Mutating a nanobody against a Clostridium PIN domain protein

The binder covers a mostly helical surface and an adjoining loop on a PIN domain-containing protein from Clostridium, where charged side chains mingle with aromatic and aliphatic ones. Nothing here was made or tested: all structures and binding effects are computed predictions.

Target: MTYNGKYDCLILDADIYYKLVQFEDINAFVKIIDNITDKAYIHEYVYKEEILTKREQLEQLIAVKKLEILYPRNILDKIGYSVYKDSFKILCEEYIGLENLCKRHGHLGEVYSLAIAKALSITIFMSDEGGLKPIIKRLLNTGINDINMFRLKNIIHWIRHNPECDITRREAKKIFCYTCSKGNIKNRKRCFDDIWKI

Starting nanobody: QVQLVESGGGLVQPGGSLRLSCVDSRSIDDTVVENWYRQAPGKERELVAALSFSGRTAYADSVKGRFTISRDNAKNTVYLQMRDLKPEDTAVYYCNLFLFGGYGNGPWGQGTQVTVSS

Predicted starting complex, target first:
């Protein structure tokens, strides 16, 4: 797929959802999704268990099909479901780890999302979890239908080069710098300037 | 429905050994991790040992080298072999399963009491 073309589909996690809907006046989620992809998905687990606030916005986006919920048993055939289960189990062991998994670690949304992305050949995962890229490369990617992470910085870079999405530099800076931990703001502003400069 | 039945607890002197058993009635391929937890009076339930679907194990620091988790697939039974028991090991011990699709919450059994006392 070309750099400036639409992706066929993508899957995103709860953290990216929250960051893109935090500033209602910007309407960033809709502006980005309408221009970057034909279909945006979340896993059933993310919908039910991780997005616990901003539910009215979430339901509105689903109702108008700007965001669709993947229900694995409804969409996967037998072979796909086997791939989904095996990918989930491997990620639980190798990414979360046995010690952390038994503590009901908060990484299950990422694991479910990556597992169904593998099973459905979804090649774009929007997530701002910095430790996932090596894990995806080692455990899931084979050279065919590889999963590529699209972190917040990648979304900002895309906005810079896609002015049709109607998000200004000031709005993009607000999204990047003020949706993260407040102790990080000075460093985030410097990082934003680097991203926007290209 | 998953039913877990723990057994093998009892009263033992310090330095002694016990083997706990957990019979798992499930026959499906959804188990990711099989666990032993314990809960001492007035404390939160804590992980003691874990065994993954691939055979990897993990142990709490307090029991490493003394406890061994294992599984007999023919009997659908998970074991916790406890050696060199200490008064600090006194607790109710529970087995529990982490299941694919089950959001991390498996059922709990009644547990089995382990008491280490002179």
């Amino acid at each position: 797929m070309t750099y400036n073309g639409k992706y066929d589909c993508l899957i995103l996690d709860a953290d990216i959802y929250y960051k893109l809907v935090q500033f209602e006046d910007i309407n960033a989620f809709v502006k980005i999704i309408d221009n970057i992809t034909d279909k945006a998905y979340i896993h059933e687990y993310v919908y039910k268990e991780e997005i616990l606030t901003k539910r009215e916005q979430l339901e509105q986006l689903i109702a108008v099909k700007k965001l669709e919920i993947l229900y694995p048993r409804n969409i996967l055939d037998k072979i796909g479901y086997s791939v989904y289960k095996d990918s989930f189990k491997i990620l639980c062991e190798e990414y979360i780890g046995l010690e952390n998994l038994c503590k009901r670690h908060g990484h299950l949304g990422e694991v479910y999302s990556l597992a169904i992305a593998k099973a459905l050949s979804i090649t774009i995962f929007m997530s701002d979890e910095g430790g996932l890229k090596p894990i995806i490369k080692r455990l899931l990617n084979t050279g065919i239908n590889d999963i590529n992470m699209f972190r917040l910085k990648n979304i900002i870079h895309w906005i810079r080069h896609n002015p049709e999405c109607d998000i200004t530099r000031r709005e993009a800076k607000k999204i990047f710098c003020y949706t993260c931990s407040k102790g990080n703001i000075k460093n985030r502003k410097r990082c934003f300037d680097d991203i926007w400069k290209i | 429905q998953v039913q877990l039945v723990e057994s093998g607890g009892g009263l033992v002197q310090p330095g002694g050994s016990l083997r706990l058993s957990c019979v798992d009635s499930r026959s499906i391929d959804d188990t990711v991790v099989e666990n032993w937890y314990r809960q001492a009076p007035g404390k939160e339930r804590e992980l003691v040992a874990a065994l993954s679907f691939s055979g990897r194990t993990a142990y709490a620091d307090s029991v490493k080298g003394r406890f061994t988790i294992s599984r007999d697939n023919a009997k659908n039974t998970v074991y916790l072999q406890m050696r060199d028991l200490k008064p600090e090991d006194t607790a109710v011990y529970y087995c529990n399963l982490f299941l694919f699709g089950g959001y991390g919450n498996g059922p709990w059994g009644q547990g089995t009491q382990v008491t280490v006392s002179s």

Numbering is sequential along each chain, without an antibody scheme. Mutations are always in the binder, whose binding loops are CDR1, CDR2 and CDR3. Each design is built from and compared with the reference, the best design so far, beginning with the starting nanobody.

1. In CDR1, Thr31 grazes target Lys89. In CDR3, Phe100 lies against target Tyr81, Tyr84, Lys85 and Phe88, while Gly104 has no lasting contact. Are T31I, F100V and G104R expected to increase affinity? Yes, and this design becomes the reference. Ile31 still grazes Lys89, Val100 trades the tyrosines for Lys89, and Arg104 forms a salt bridge with target Glu49. That charge pair may explain the gain, though no mutation is tested alone.

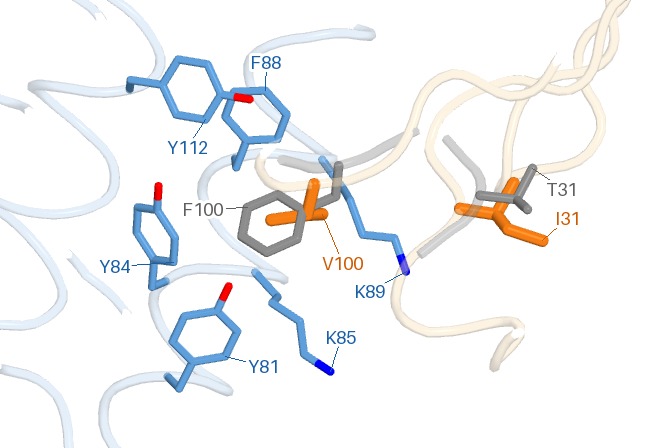
F100V and T31I near target Tyr81, Tyr84, Lys85, Phe88 and Lys89, with old side chains gray, new ones orange and target residues blue. These views use one predicted model apiece and draw its polar contacts as dashes; a bond that most other predictions lack is treated as absent in the text.

2. In CDR2, Ser54 hydrogen-bonds to target Glu93 and Ala58 touches target Leu98. What impact do S54D and A58P have? Predicted binding strength falls sharply. Asp54 puts a negative charge beside Glu93, which probably repels it, and Pro58 loses Leu98.

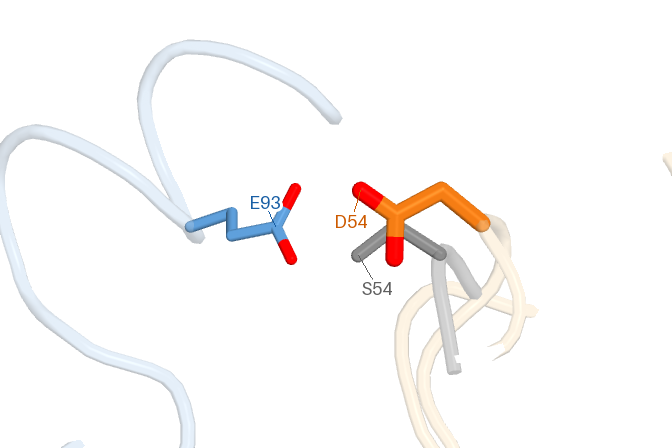
S54D beside target Glu93.

3. Val32 in CDR1 rests against target Phe88 and Cys92, and Thr57 in CDR2 brushes target Leu98. How does binding fare with V32T and T57A? It is predicted to be badly impaired. Thr32 keeps Cys92 but exchanges Phe88 for Lys89, while Ala57 still brushes Leu98. A hydroxyl may suit this nonpolar spot poorly.

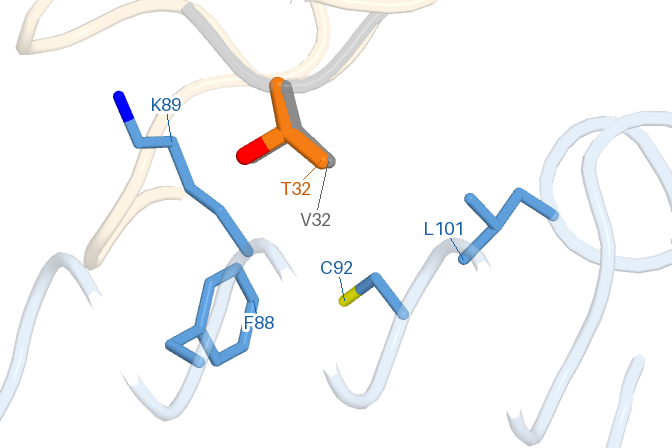
V32T among target Phe88, Lys89, Cys92 and Leu101.

4. The backbone of Asp29 hydrogen-bonds to target Lys89, and Val100 touches target Lys85, Phe88 and Lys89. Tyr103 hydrogen-bonds to target Glu44 and lies against Tyr45 and Glu49. Would D29L, V100R and Y103H tighten or loosen the grip? Loosen it greatly, the prediction says. No reliable binding arrangement emerges, so contacts cannot explain the result, although arginine near two lysines is a plausible liability.

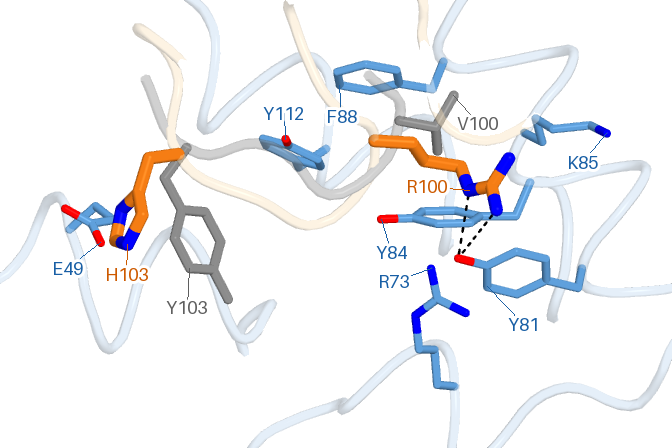
V100R and Y103H with target Glu49, Tyr81, Tyr84, Lys85, Phe88 and Tyr112.

5. Val32 sits on target Phe88 and Cys92, Phe53 covers target Lys89, Ile90 and Glu93, and the Gly101 backbone hydrogen-bonds to target Tyr112. Are V32T, F53E and G101K expected to raise affinity? No, a large decrease is expected. Thr32 loses Cys92, Glu53 pairs with Lys89 but gives up Ile90 and Glu93, and Lys101 finds no partner. Binder Asp30 also loses its salt bridge to target Lys85. The new charge pair apparently cannot repay these losses.

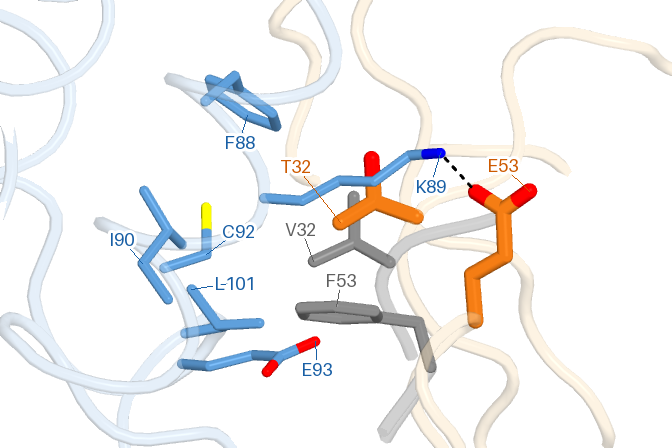
V32T and F53E near target Phe88, Lys89, Ile90, Cys92 and Glu93.

6. Ile31 grazes target Lys89, Val32 meets Phe88 and Cys92, and Tyr103 engages Glu44, Tyr45 and Glu49. What do I31F, V32P and Y103N do to binding strength? It is predicted to drop steeply. The complex is too uncertain to read contacts from, but proline may distort CDR1, and asparagine lacks tyrosine's broad ring.

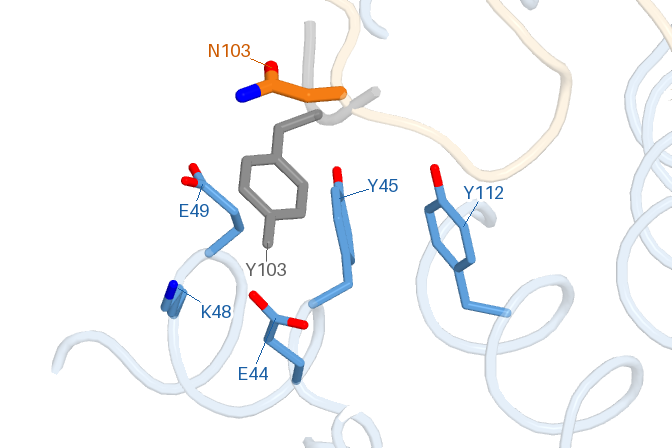
Y103N, laid onto the earlier design's pose, near target Glu44, Tyr45, Lys48, Glu49 and Tyr112.

7. Ile28 skims target Lys89, Phe98 in CDR3 nestles against target Phe88, Leu101 and Leu108, and Tyr103 hydrogen-bonds to target Glu44. What is the outcome of I28Y, F98I and Y103F? Predicted binding is about unchanged, and the reference stays. Tyr28 makes no lasting contact, and Ile98 touches Leu101 and Cys102. Phe103 loses the hydrogen bond but spreads across Glu44, Tyr45, Lys48, Glu49 and Tyr112. Nonpolar replacements seem tolerable at 98 and 103, though gains and losses may cancel.

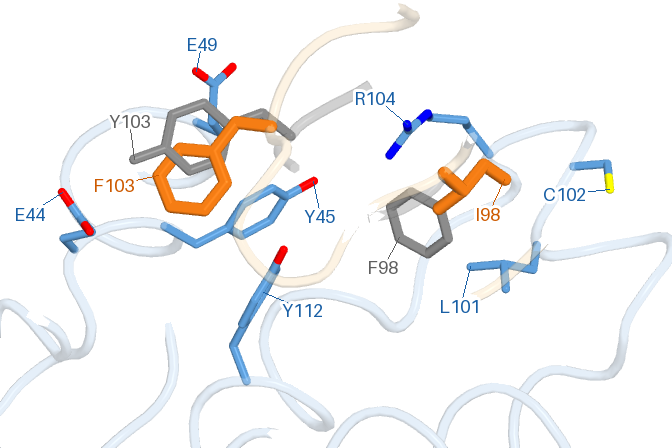
Y103F and F98I with target Glu44, Tyr45, Glu49, Leu101, Cys102 and Tyr112.

8. Asp30 forms a salt bridge with target Lys85, Ser54 hydrogen-bonds to Glu93, and Phe98 touches Phe88, Leu101 and Leu108. Would D30L, S54N and F98Y tighten or loosen the hold? In the model, they loosen it considerably. Leu30 only brushes Lys85, although binder Asp29 takes over the bridge. Asn54 touches Glu93 without a hydrogen bond, and Tyr98 keeps only Leu101, perhaps because its hydroxyl fits the greasy site badly.

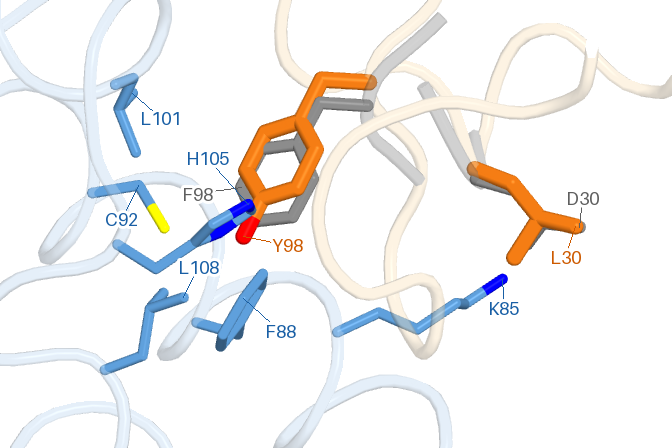
F98Y and D30L near target Lys85, Phe88, Leu101 and Leu108.

9. Ile28 lies at the edge of target Lys89, Asp30 pairs with Lys85, and Ser54 bonds to Glu93. Should I28N, D30V and S54G increase affinity? No, a large decrease is predicted. The binder's placement is uncertain, but removing two polar anchors together could account for it.

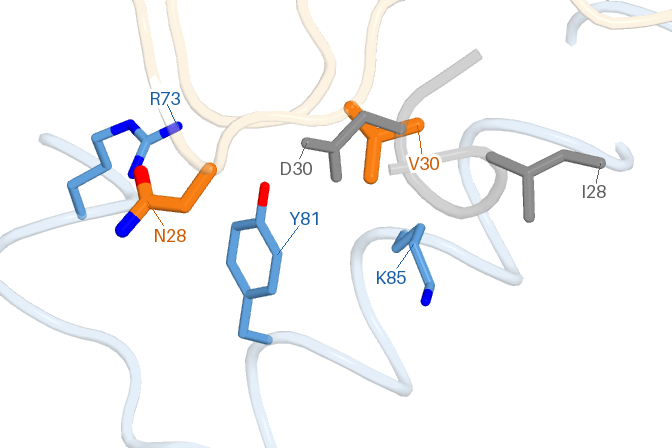
D30V and I28N near target Arg73, Tyr81 and Lys85.

10. Ile28 skims target Lys89, while Ser54 and the Gly101 backbone hydrogen-bond to target Glu93 and Tyr112, respectively. How do I28V, S54D and G101N affect binding strength? It is predicted to decrease. Val28 loses contact, and Asn101 hydrogen-bonds to target Tyr81 instead. Asp54 again crowds Glu93 with like charge, and binder Ser52 loses its own bond to that glutamate, a likely cost.

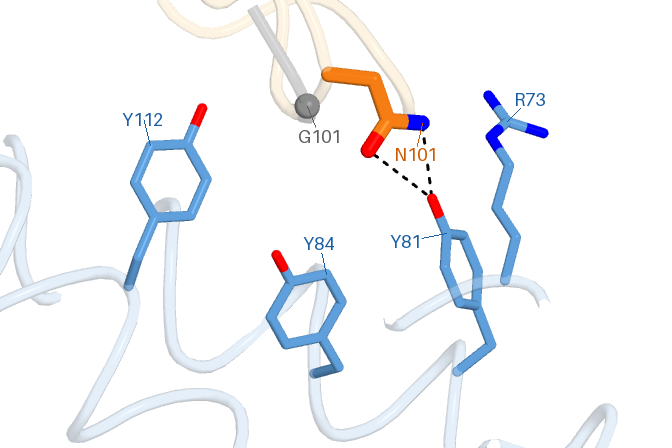
G101N among target Arg73, Tyr81, Tyr84 and Tyr112.

11. Asp30 pairs with target Lys85, Thr57 brushes Leu98, and Asn105 in CDR3 grazes target Cys102 and Arg104. How does binding fare with D30Y, T57N and N105Y? It is predicted to be impaired. Tyr30 leans on Tyr81 and Lys85, Asn57 still brushes Leu98, and Tyr105 lies against both its neighbours, hydrogen-bonding to the Cys102 backbone. The lost salt bridge may outweigh these additions.

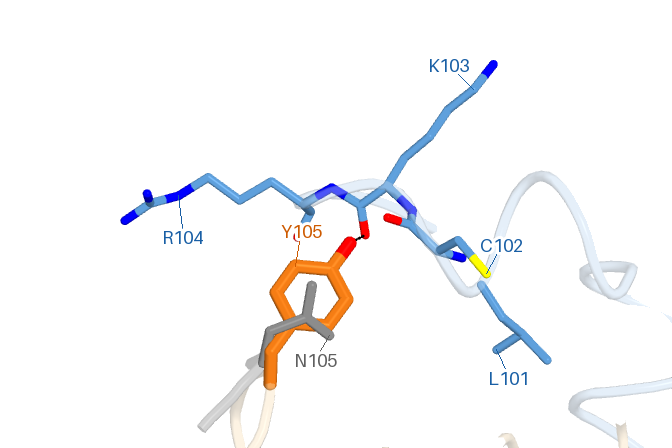
N105Y beside target Leu101, Cys102, Lys103 and Arg104.

12. Ala58 touches target Leu98, and Gly101 reaches target Tyr112 through its backbone. Would A58W and G101M tighten or loosen the grip? They are predicted to tighten it, making this the reference. Trp58 covers Leu98 and Glu99 and hydrogen-bonds to the latter, while Met101 reaches Pro72, Arg73, Tyr81 and Tyr84. Both probably bury surface that the small residues left open.

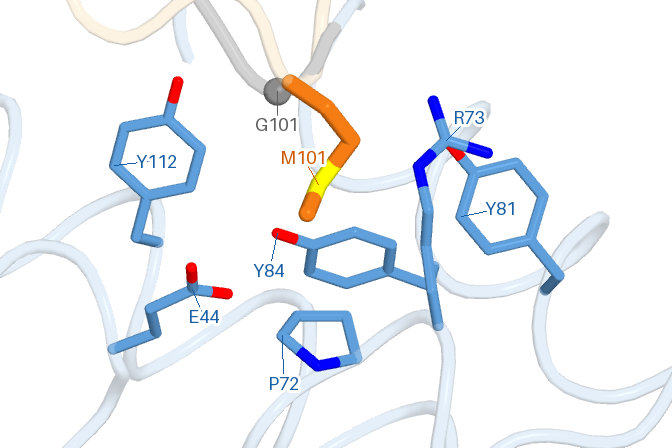
G101M with target Pro72, Arg73, Tyr81, Tyr84 and Tyr112.

13. Asp30 now bonds to target Tyr81 as well as Lys85, and Val32 touches Phe88, Lys89 and Cys92. Are D30N and V32Y expected to increase affinity? No, a large decrease is expected. The binder shifts, and neither new residue holds a contact. Asparagine lacks the charge for the salt bridge, and tyrosine is probably too bulky for valine's place.

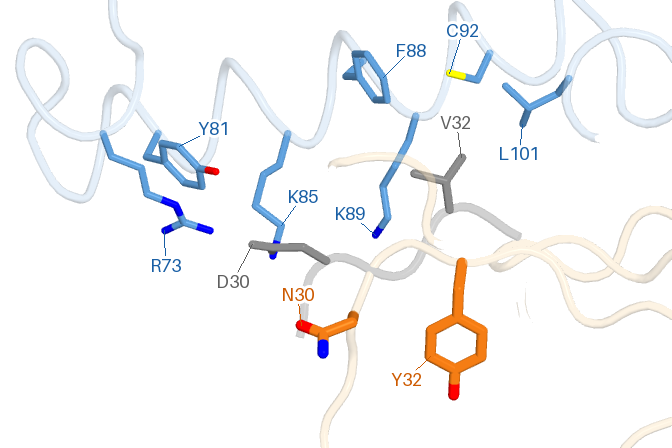
V32Y and D30N near target Tyr81, Lys85, Phe88, Lys89 and Cys92.

14. Thr57 brushes target Leu98, and Phe98 meets Phe88, Leu101 and Leu108. Val100 touches Lys85, Phe88 and Lys89, its backbone bonding to Tyr112. What impact do T57A, F98Y and V100W have? Predicted binding strength falls sharply. Ala57 changes little, and Tyr98 again keeps only Leu101. Trp100 reaches Tyr81 and Tyr84 but loses the backbone bond, and binder Val32 leaves Phe88 and Cys92. The larger rings may crowd this region.

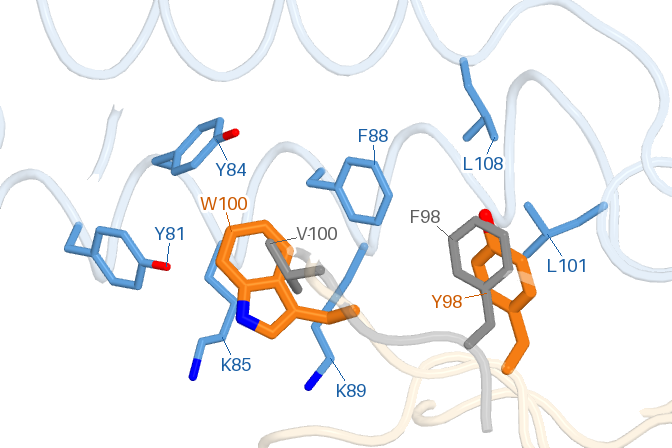
V100W and F98Y among target Tyr81, Tyr84, Lys85, Phe88, Leu101 and Leu108.

15. Val33 in CDR1 touches target Cys102, Val100 sits on Lys85, Phe88 and Lys89, and Gly106 in CDR3 has no lasting contact. What is the outcome of V33S, V100F and G106N? Predicted binding improves, and this becomes the reference. Ser33 only skims Leu98 and Leu101, and Asn106 stays free. The restored Phe100 contacts Tyr81, Tyr84, Lys85, Phe88 and Tyr112. This aromatic fit is the likeliest gain, suggesting that the first design improved despite its valine.

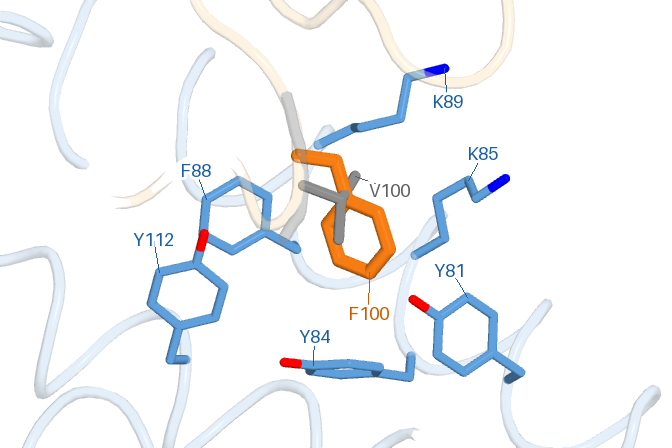
V100F among target Tyr81, Tyr84, Lys85, Phe88, Lys89 and Tyr112.

16. Ser54 hydrogen-bonds to target Glu93. Binder Arg104 pairs with target Glu49, though it also lies near the target's own Arg104. Would S54G and R104Q tighten or loosen the hold? Loosen it, by prediction. Gly54 only grazes Glu93, Gln104 skims Tyr45 and Glu49, and binder Phe53 loses its contacts. Relief from like charge apparently does not offset these losses.

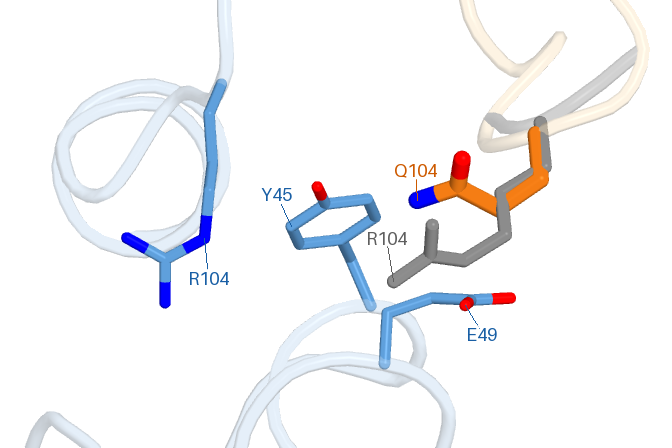
R104Q near target Tyr45, Glu49 and Arg104.

Design 15 is the best overall, predicted to bind far better than the start through a confidently modelled interface. It carries T31I, V33S, A58W, G101M, G104R and G106N.

Final nanobody: QVQLVESGGGLVQPGGSLRLSCVDSRSIDDIVSENWYRQAPGKERELVAALSFSGRTWYADSVKGRFTISRDNAKNTVYLQMRDLKPEDTAVYYCNLFLFMGYRNNPWGQGTQVTVSS

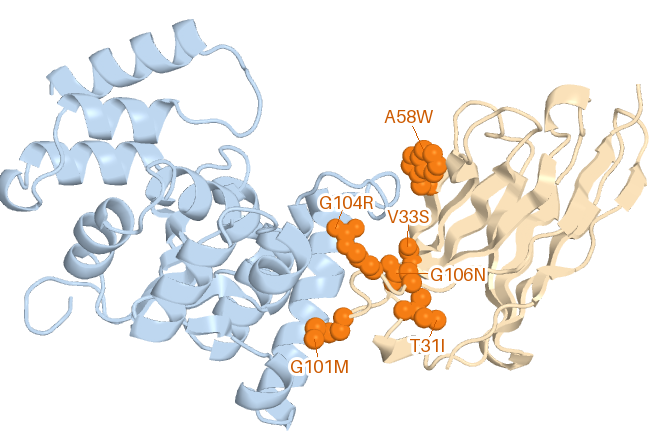
The final complex, with the target pale blue, the binder pale orange and side chains that differ from the start as orange spheres.

Because mutations came in groups, preferences at single positions remain inferences. The predictions favor a nonpolar centre around target Phe88: compact valine at binder position 32, phenylalanine or perhaps isoleucine at 98, and phenylalanine at 100. Beside it, they favor methionine at 101 against target Pro72 and Tyr84, and a six-membered aromatic ring at 103 against Tyr45. In CDR2, they favor Phe53 over target Ile90 and Trp58 over Leu98 and Glu99.

Around these, the favored polar partners are binder Asp30 for target Lys85, binder Arg104 for target Glu49, and binder Ser52, Ser54 and Arg56 for target Glu93. The predictions argue against removing the charge at 30, replacing Ser54 (particularly with an acid), placing a polar, bulky or proline residue at 32, adding a hydroxyl at 98, or putting a positive charge at 100 or 101.